# Reading an antibody interface on a PAS domain protein

The surface this antibody covers is a helix and its adjoining loop and strand on a PAS domain-containing protein from Dietzia timorensis. The helix presents acidic side chains toward one end and hydrophobic ones toward the other.

Target sequence: MPMVVFNHQGVIIDVNDAFADVLGRLRGDLLGIPGRDLGFVNVESKLDDALLWLFAGVTESLSVCCQLTSGEGLPVWTEMHMSVSIGRDHSEVLAIVQDRTDEMWDSGSSRDFGS

Starting antibody Fv: VH: QVQLVQSGSEVKKPGASVKVSCKASGYTLDSHILSWVRQAPGQGLEWMGWIAPSLGRAKYGNNLQGRVTVTTDTSTATAYMEVRSLTSDDTAVYYCARDDGRRGDGGMDVWGQGTLVTVSS VL: DVVMTQSPLSLPVTLGQPASISCRSSQSLLHSDGNTFLNWFQQRPGQSPRRLIYKVSNRASGVPDRFSGSGSGTTFTLKISRVEAEDVGIYYCMQETPQGNTFGQGTKVEIK

A model of the two together, with the target as the first chain:
């Protein structure tokens, strides 16, 4: 199950191997970068907006459809299920990530990816 | 008890900038998002943007992005909104409003009194 | 992106009679957390807006019980069970999303 953790500044502080595999990138290359930098070039990323809402305390959980960028520069269509947790010294957001790229190619289904 | 008190009305020339202040009392400024809304004479309400003071991050409406900057000073419990490159279309009453916070009760429960900004040639 | 459309834009009413204002969104306002952030505001002549209803149907503190909100998805309604002279003003719906907030155009309520 692909997972990523953001700190209150929106920076990646942890990922598992499954998430690194979704993006085709090394775990060490993902740690310490802002989540907004995962977004696909020329597509508005909903990830940063959702993180702002979660960290500002508007809601405790939120799901969004996000286009991310693979290590090869290709789009990866994801659905992110995010929740706020109280971590070490302050809030963190855990995201459980579903790779929807094959579904977008196979079905052309109308998800919120093209909002 | 909870109050937002704004700076006084202003008259500006086209091309100038205006900075409106919004002082919060009765609550901790960084516990909620703060929104800015404007209303041109005889027109409806237009959301301009918000700031999350605890994060120092802002989000702006699409029609004003680039000319508007919102900031906060938590030490003085004061928020600021600046509009640059004013035109006559910016003549409006500008409001600050306390938006969503940890309680998740929906937004804009407390409004400032409004600040009239008149842009005249 | 979310467009909020109010109907009617002008609502002349008789004192003591009910009034109903509709608000429609261009997309569903149901968020994945189960919340719908749809609010109603009243602006009396010469005053700042005042929140009446939050999260579709919750009456804000100090708002008379003649005001009620309802709806789901894309269609929402504000009702005034018996209009009073002090209810004259402009009423706005507003939605909230992570991408920003959007007001309806407003509905002007006047006494006939």
């Amino acid at each position: 199950m692909p997972m990523v953790v953001f700190n209150h500044q929106g920076v990646i502080i942890d990922v598992n191997d499954a998430f690194a595999d979704v993006l085709g990138r090394l775990r060490g290359d993902l740690l310490g970068i802002p989540g907004r930098d995962l977004g696909f070039v020329n597509v508005e990323s909903k990830l940063d907006d959702a993180l702002l809402w979660l960290f500002a305390g508007v809601t405790e959980s939120l799901s969004v459809c996000c286009q991310l960028t693979s290590g090869e520069g290709l789009p990866v269509w994801t659905e992110m299920h995010m929740s706020v947790s109280i971590g070490r010294d302050h809030s963190e957001v855990l995201a459980i990530v579903q790779d929807r790229t094959d579904e977008m190619w196979d079905s052309g289904s109308s998800r919120d990816f093209g909002s | 008890q909870v109050q937002l008190v704004q700076s006084g009305s202003e008259v500006k020339k086209p091309g100038a900038s205006v900075k409106v202040s919004c002082k919060a009392s009765g609550y901790t400024l960084d516990s909620h998002i703060l929104s800015w809304v404007r209303q041109a004479p005889g027109q409806g309400l237009e959301w301009m943007g918000w700031i999350a003071p605890s994060l120092g991050r802002a989000k702006y409406g699409n029609n004003l992005q680039g000319r508007v900057t919102v900031t906060t000073d938590t030490s003085t419990a004061t928020a600021y909104m600046e509009v640059r490159s004013l035109t006559s279309d910016d003549t409006a009453v500008y409001y600050c409003a306390r938006d969503d916070g940890r309680r998740g009760d929906g937004g804009m429960d407390v409004w400032g009194q409004g600040t009239l900004v008149t842009v005249s040639s | 992106d979310v467009v909020m459309t109010q109907s009617p834009l002008s609502l002349p009413v008789t004192l003591g009679q009910p009034a109903s204002i509709s608000c429609r969104s261009s997309q569903s306002l149901l968020h994945s957390d189960g919340n719908t952030f749809l609010n109603w505001f009243q602006q009396r002549p010469g005053q700042s807006p005042r929140r009446l209803i939050y999260k579709v149907s919750n009456r804000a503190s100090g708002v008379p019980d003649r005001f009620s909100g309802s709806g789901s998805g894309t269609t929402f309604t504000l009702k005034i069970s018996r209009v009073e002279a002090e209810d004259v003003g402009i009423y706005y719906c507003m939605q909230e999303t992570p991408q920003g907030n959007t007001f309806g155009q407003g509905t002007k309520v006047e006494i006939k």

All structures here are computed, and effects on binding are judged from the predicted interfaces rather than measured. Residues are numbered sequentially along each chain, not by an antibody scheme. Each step mutates the template, meaning the best design so far.

## The CDR3 loops and the edges of the site

Before light-chain Gln99 to Arg goes on the order sheet, does it hurt binding? Yes, predicted binding suffers badly. The glutamine, in CDR-L3, only grazes target Lys46 and Asp49, yet with arginine no reliable complex is predicted. A longer, positive side chain may sit poorly beside the lysine, despite the nearby aspartate.

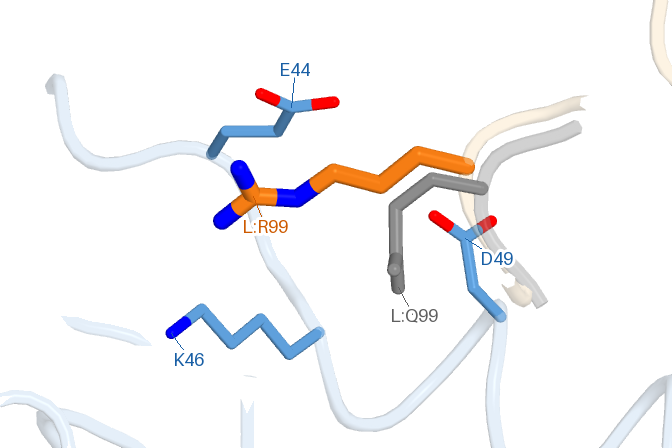
Light-chain Gln99 to Arg near target Glu44, Lys46 and Asp49, with the old side chain gray, the new one orange and target residues blue. The close-ups each come from a single predicted structure, whose polar contacts are dashed; only those that persist from model to model count as bonds in the text.

True or false: heavy-chain Gly101 to Asp, together with light-chain Asn35 to Asp, changes binding very little? False; modelled binding deteriorates sharply. The glycine brushes target Ala56, Gly57 and Val58, and the asparagine brushes target Thr59. The variant cannot be placed with confidence. Two new charges against this uncharged stretch may be costly, though neither mutation can be blamed alone.

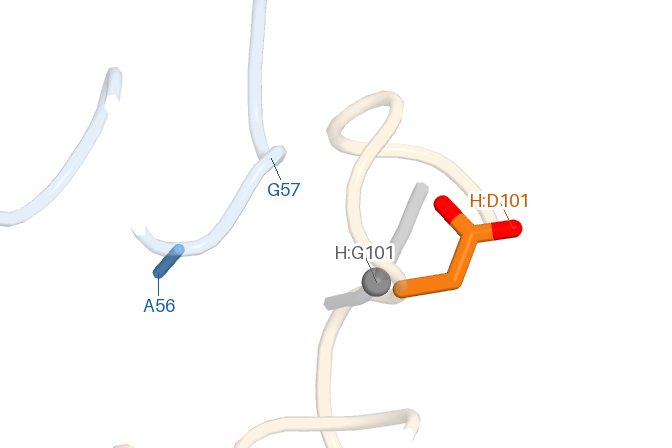
Heavy-chain Gly101 to Asp, laid onto the template's pose, with target Ala56 and Gly57.

## Along the target helix

Heavy-chain Arg57 to Gly: keep or toss? Toss; predicted binding is far worse. This CDR-H2 arginine forms a salt bridge with target Asp48 and rests against target Leu52. Glycine supplies neither the charge nor the long hydrocarbon stem, which probably explains why no convincing pose remains.

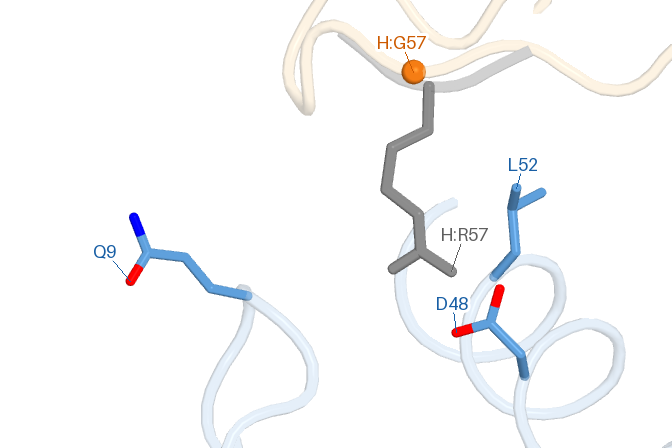
Heavy-chain Arg57 to Gly, laid onto the template's pose, with target Gln9, Asp48 and Leu52.

Would ordering light-chain Pro98 to Val cost us binding? Yes, a great deal, by prediction. The proline lies against target Asp49 and Trp53, and with valine the model finds no dependable arrangement. Since both are small and nonpolar, the difference may lie in proline's ring, which also constrains the backbone of CDR-L3.

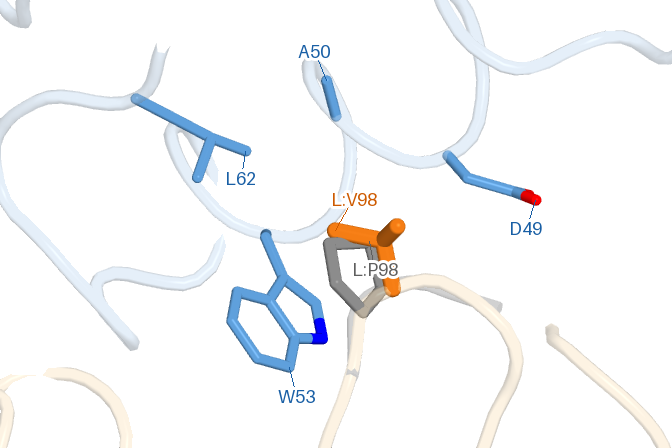
Light-chain Pro98 to Val with target Asp49, Ala50, Trp53 and Leu62.

Is it true that light-chain Phe37 to Tyr makes little difference? No; predicted binding improves, and this becomes the template. The CDR-L1 phenylalanine leans on target Trp53. Tyrosine preserves that contact and also reaches target Val58, so the hydroxyl plausibly extends a ring that already fits.

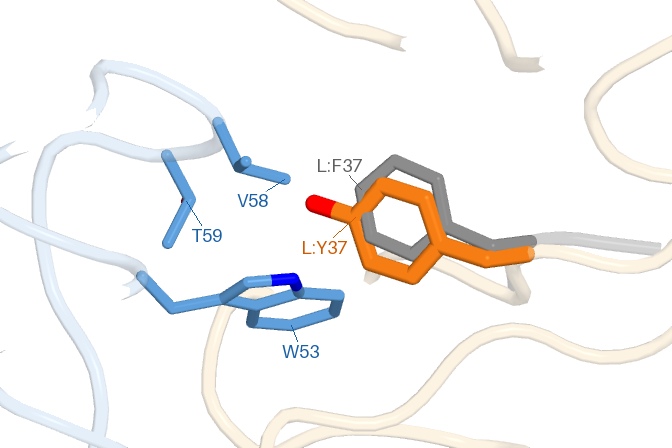
Light-chain Phe37 to Tyr with target Trp53, Val58 and Thr59.

Light-chain Pro98 to Met: keep or toss? Toss; computed binding worsens greatly. In this template, proline touches target Asp49, Ala50 and Trp53. Methionine retains these and adds target Val64, but the antibody shifts: heavy-chain Trp50 loses its packing against target Leu52, as does heavy-chain Lys59 against target Asp49. The longer reach seems to come at the heavy chain's expense.

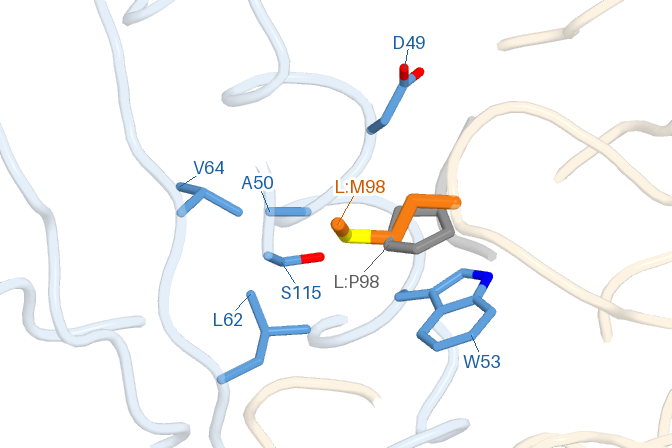
Light-chain Pro98 to Met with target Asp49, Ala50, Trp53, Leu62, Val64 and Ser115.

Before we order heavy-chain Leu55 to Ile with light-chain Pro98 to Ala, does the pair hurt binding? Yes, predicted binding suffers severely. The leucine normally meets target His8 and Phe55, while the proline sits on the helix. The variant docks differently, with isoleucine against target Trp77, Trp105 and Phe113, and alanine against target Ser107 and Gly108. These new contacts reflect a displaced antibody, and either mutation could be responsible.

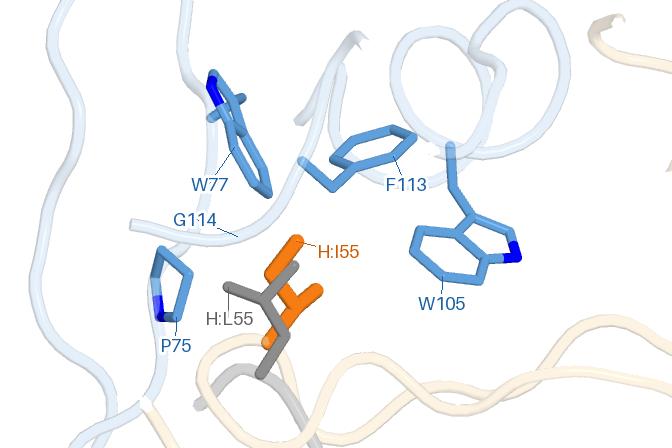
Heavy-chain Leu55 to Ile, with the old binder laid onto the new pose, near target Pro75, Trp77, Trp105 and Phe113.

True or false: light-chain Gln99 to Asp leaves binding about where it is? False; modelled binding deteriorates. Where glutamine skims target Lys46 and Asp49, aspartate presses against the lysine and forms a salt bridge. It also brings its negative charge close to target Asp49, and that repulsion may outweigh the gain.

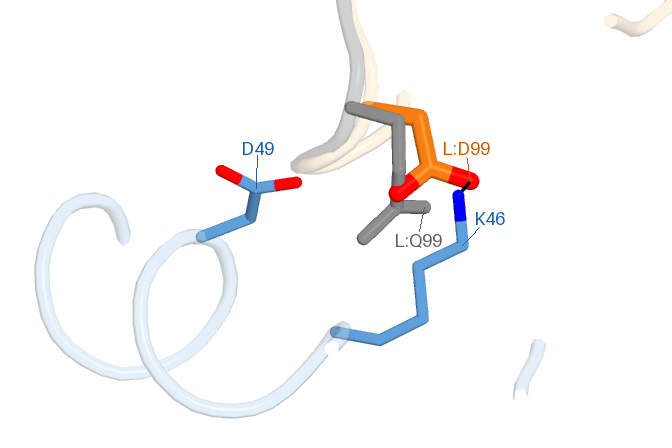
Light-chain Gln99 to Asp with target Lys46 and Asp49.

## From the helix into the adjoining loop

Heavy-chain Ile33 to Leu plus light-chain Thr97 to Ser: keep or toss? Keep; predicted binding improves, and both enter the template. The CDR-H1 isoleucine sits against target Ala56, whereas leucine lightly touches both Ala56 and Val58. Serine, like threonine, only grazes target Trp53. These contacts do not explain the gain, and neither mutation can claim it alone.

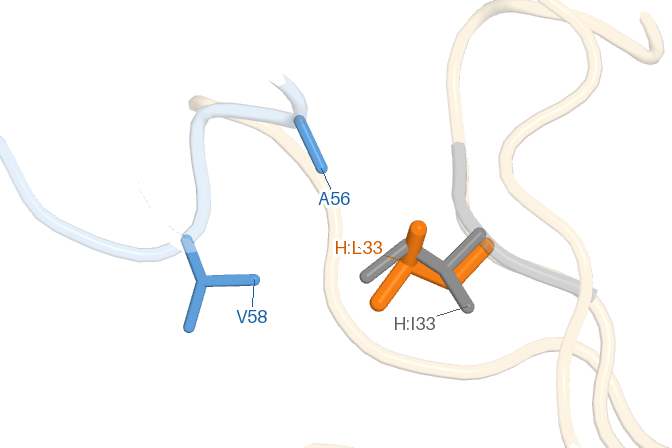
Heavy-chain Ile33 to Leu with target Ala56 and Val58.

If heavy-chain Lys59 to Tyr and heavy-chain Arg102 to Asn go on the order sheet, does binding suffer? Yes, it is predicted to weaken. Lysine lies against target Asp49 and forms a salt bridge with it; tyrosine merely brushes target Asp49 and Leu52. Asparagine trades arginine's faint contacts with target Phe55, Ala56 and Gly57 for packing against Val58, which heavy-chain Asp100 loses. The missing salt bridge is a plausible cause, though it is not tested separately.

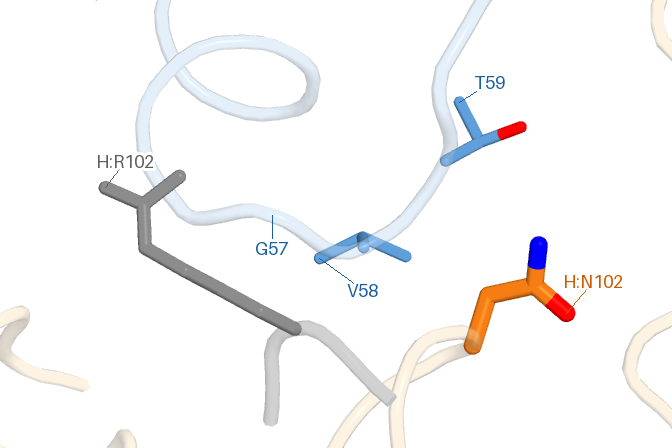
Heavy-chain Arg102 to Asn, with the old binder laid onto the new pose, near target Gly57, Val58 and Thr59.

True or false: heavy-chain Leu55 to Ile with light-chain Pro98 to Leu hardly affects binding? False; computed binding falls steeply. Heavy-chain position 55 keeps target Phe55 and exchanges Ala56 for Leu52. Light-chain position 98 keeps target Asp49 and Trp53 and adds Ala50 and Leu62. The added contacts may not make up for losing proline's shape, although the isoleucine could also contribute.

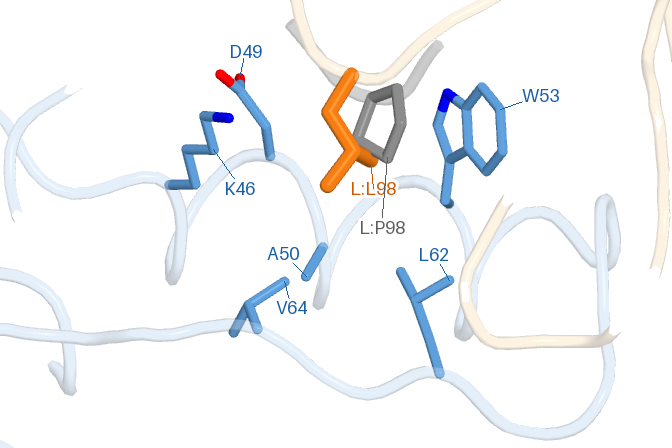
Light-chain Pro98 to Leu with target Lys46, Asp49, Ala50, Trp53, Leu62 and Val64.

Should we keep or toss heavy-chain Asp100 to Tyr? Toss; expected binding is much worse. This CDR-H3 aspartate nestles against target Val58, and the tyrosine variant has no trustworthy pose. An aromatic ring might seem a better partner for valine, but it may be too bulky here, or the aspartate may help shape its own loop.

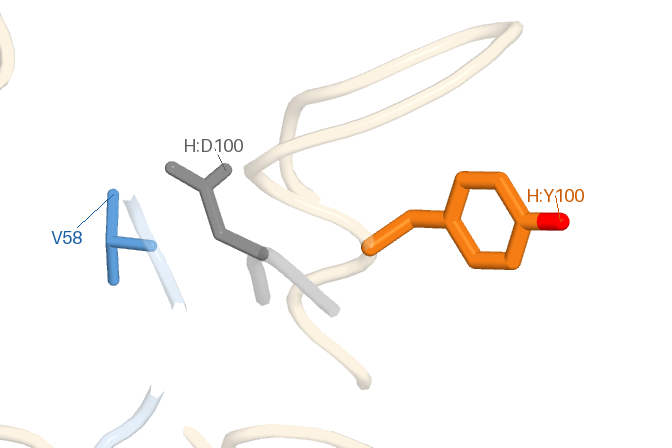
Heavy-chain Asp100 to Tyr, laid onto the template's pose, with target Val58.

## The CDR1 loops and their neighbors

Before we order light-chain His31 to Leu, does it hurt binding? No, it is predicted to help, and it joins the template. Although the histidine touches target Trp53 in the starting design, by now it has no consistent contact. Leucine settles against target Trp53 and Phe113, suggesting that these rings suit a nonpolar partner. Elsewhere, heavy-chain Leu33 closes onto target Val58, and heavy-chain Ala52 gains contact with target Leu52 as heavy-chain Arg57 loses it.

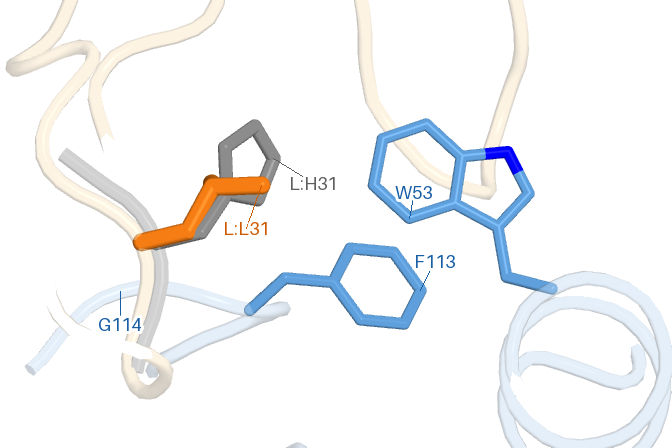
Light-chain His31 to Leu with target Trp53, Phe113 and Gly114.

Is it true that heavy-chain Leu33 to Gly with heavy-chain Asp100 to Leu changes little? No; predicted binding deteriorates greatly. Both template residues contact target Val58, and the leucine also covers target Ala56. With the pair replaced, no credible complex emerges. Glycine may leave a gap, the aspartate may be missed, or both.

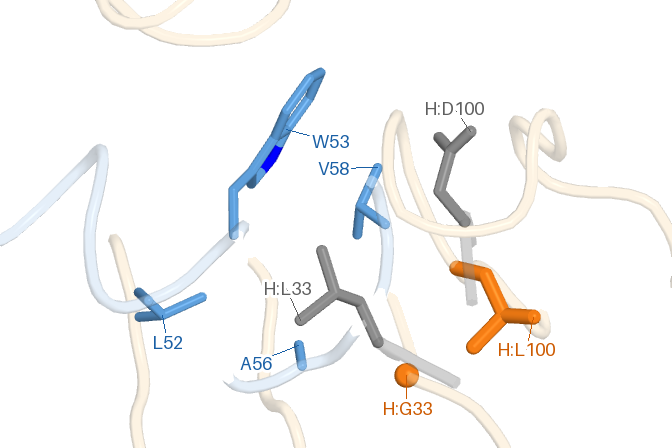
Heavy-chain Leu33 to Gly and Asp100 to Leu, laid onto the template's pose, with target Leu52, Trp53, Ala56 and Val58.

Light-chain Asp33 to Thr: keep or toss? Toss; modelled binding is far worse. The aspartate hydrogen-bonds to target Thr59 and lies against both it and Leu62. With threonine, the antibody's placement becomes uncertain. Threonine can form hydrogen bonds too, but its branched, neutral side chain probably cannot reproduce the carboxylate's geometry.

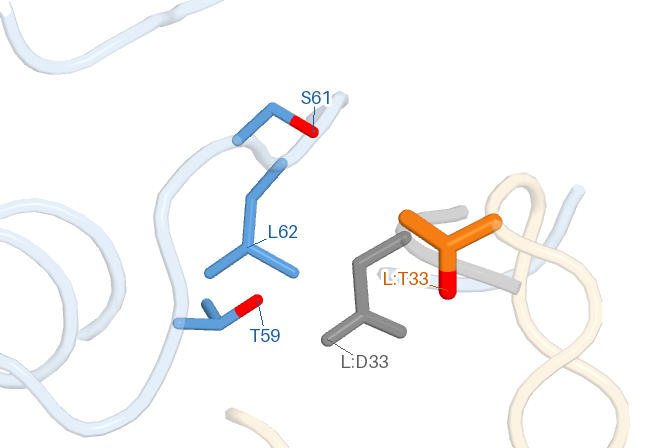
Light-chain Asp33 to Thr, laid onto the template's pose, with target Thr59, Ser61 and Leu62.

## The whole interface

The best design carries heavy-chain Ile33 to Leu and light-chain His31 to Leu, Phe37 to Tyr and Thr97 to Ser. Its interface is modelled with confidence, and its predicted binding is far better than the starting design's.

Final sequence: VH: QVQLVQSGSEVKKPGASVKVSCKASGYTLDSHLLSWVRQAPGQGLEWMGWIAPSLGRAKYGNNLQGRVTVTTDTSTATAYMEVRSLTSDDTAVYYCARDDGRRGDGGMDVWGQGTLVTVSS VL: DVVMTQSPLSLPVTLGQPASISCRSSQSLLLSDGNTYLNWFQQRPGQSPRRLIYKVSNRASGVPDRFSGSGSGTTFTLKISRVEAEDVGIYYCMQESPQGNTFGQGTKVEIK

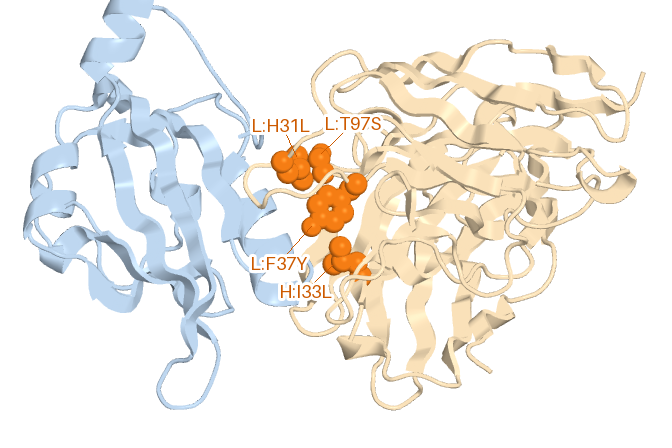
The final complex, with the target pale blue, the binder pale orange and side chains that differ from the start as orange spheres.

What does this target want from a binder? The predictions favor nonpolar and aromatic company for target Trp53, supplied by heavy-chain Trp50 and light-chain Leu31, Tyr37 and Pro98, with the leucine and proline also meeting target Phe113. Heavy-chain Leu55 covers target Leu52 and Phe55. Heavy-chain Leu33 covers target Ala56 and Val58, though its benefit is seen only alongside light-chain Ser97.

Around that center, they favor positive side chains at heavy-chain positions 57 and 59, the first pairing with target Asp48 and the second with target Glu44 and Asp49. They also favor keeping light-chain Asp33 for its hydrogen bond to target Thr59, and heavy-chain Asp100 beside target Val58.

They argue against replacing light-chain Pro98, putting arginine or aspartate at light-chain position 99, or adding paired acidic residues beside the target loop. A new contact is best avoided when it displaces the antibody or brings like charges together.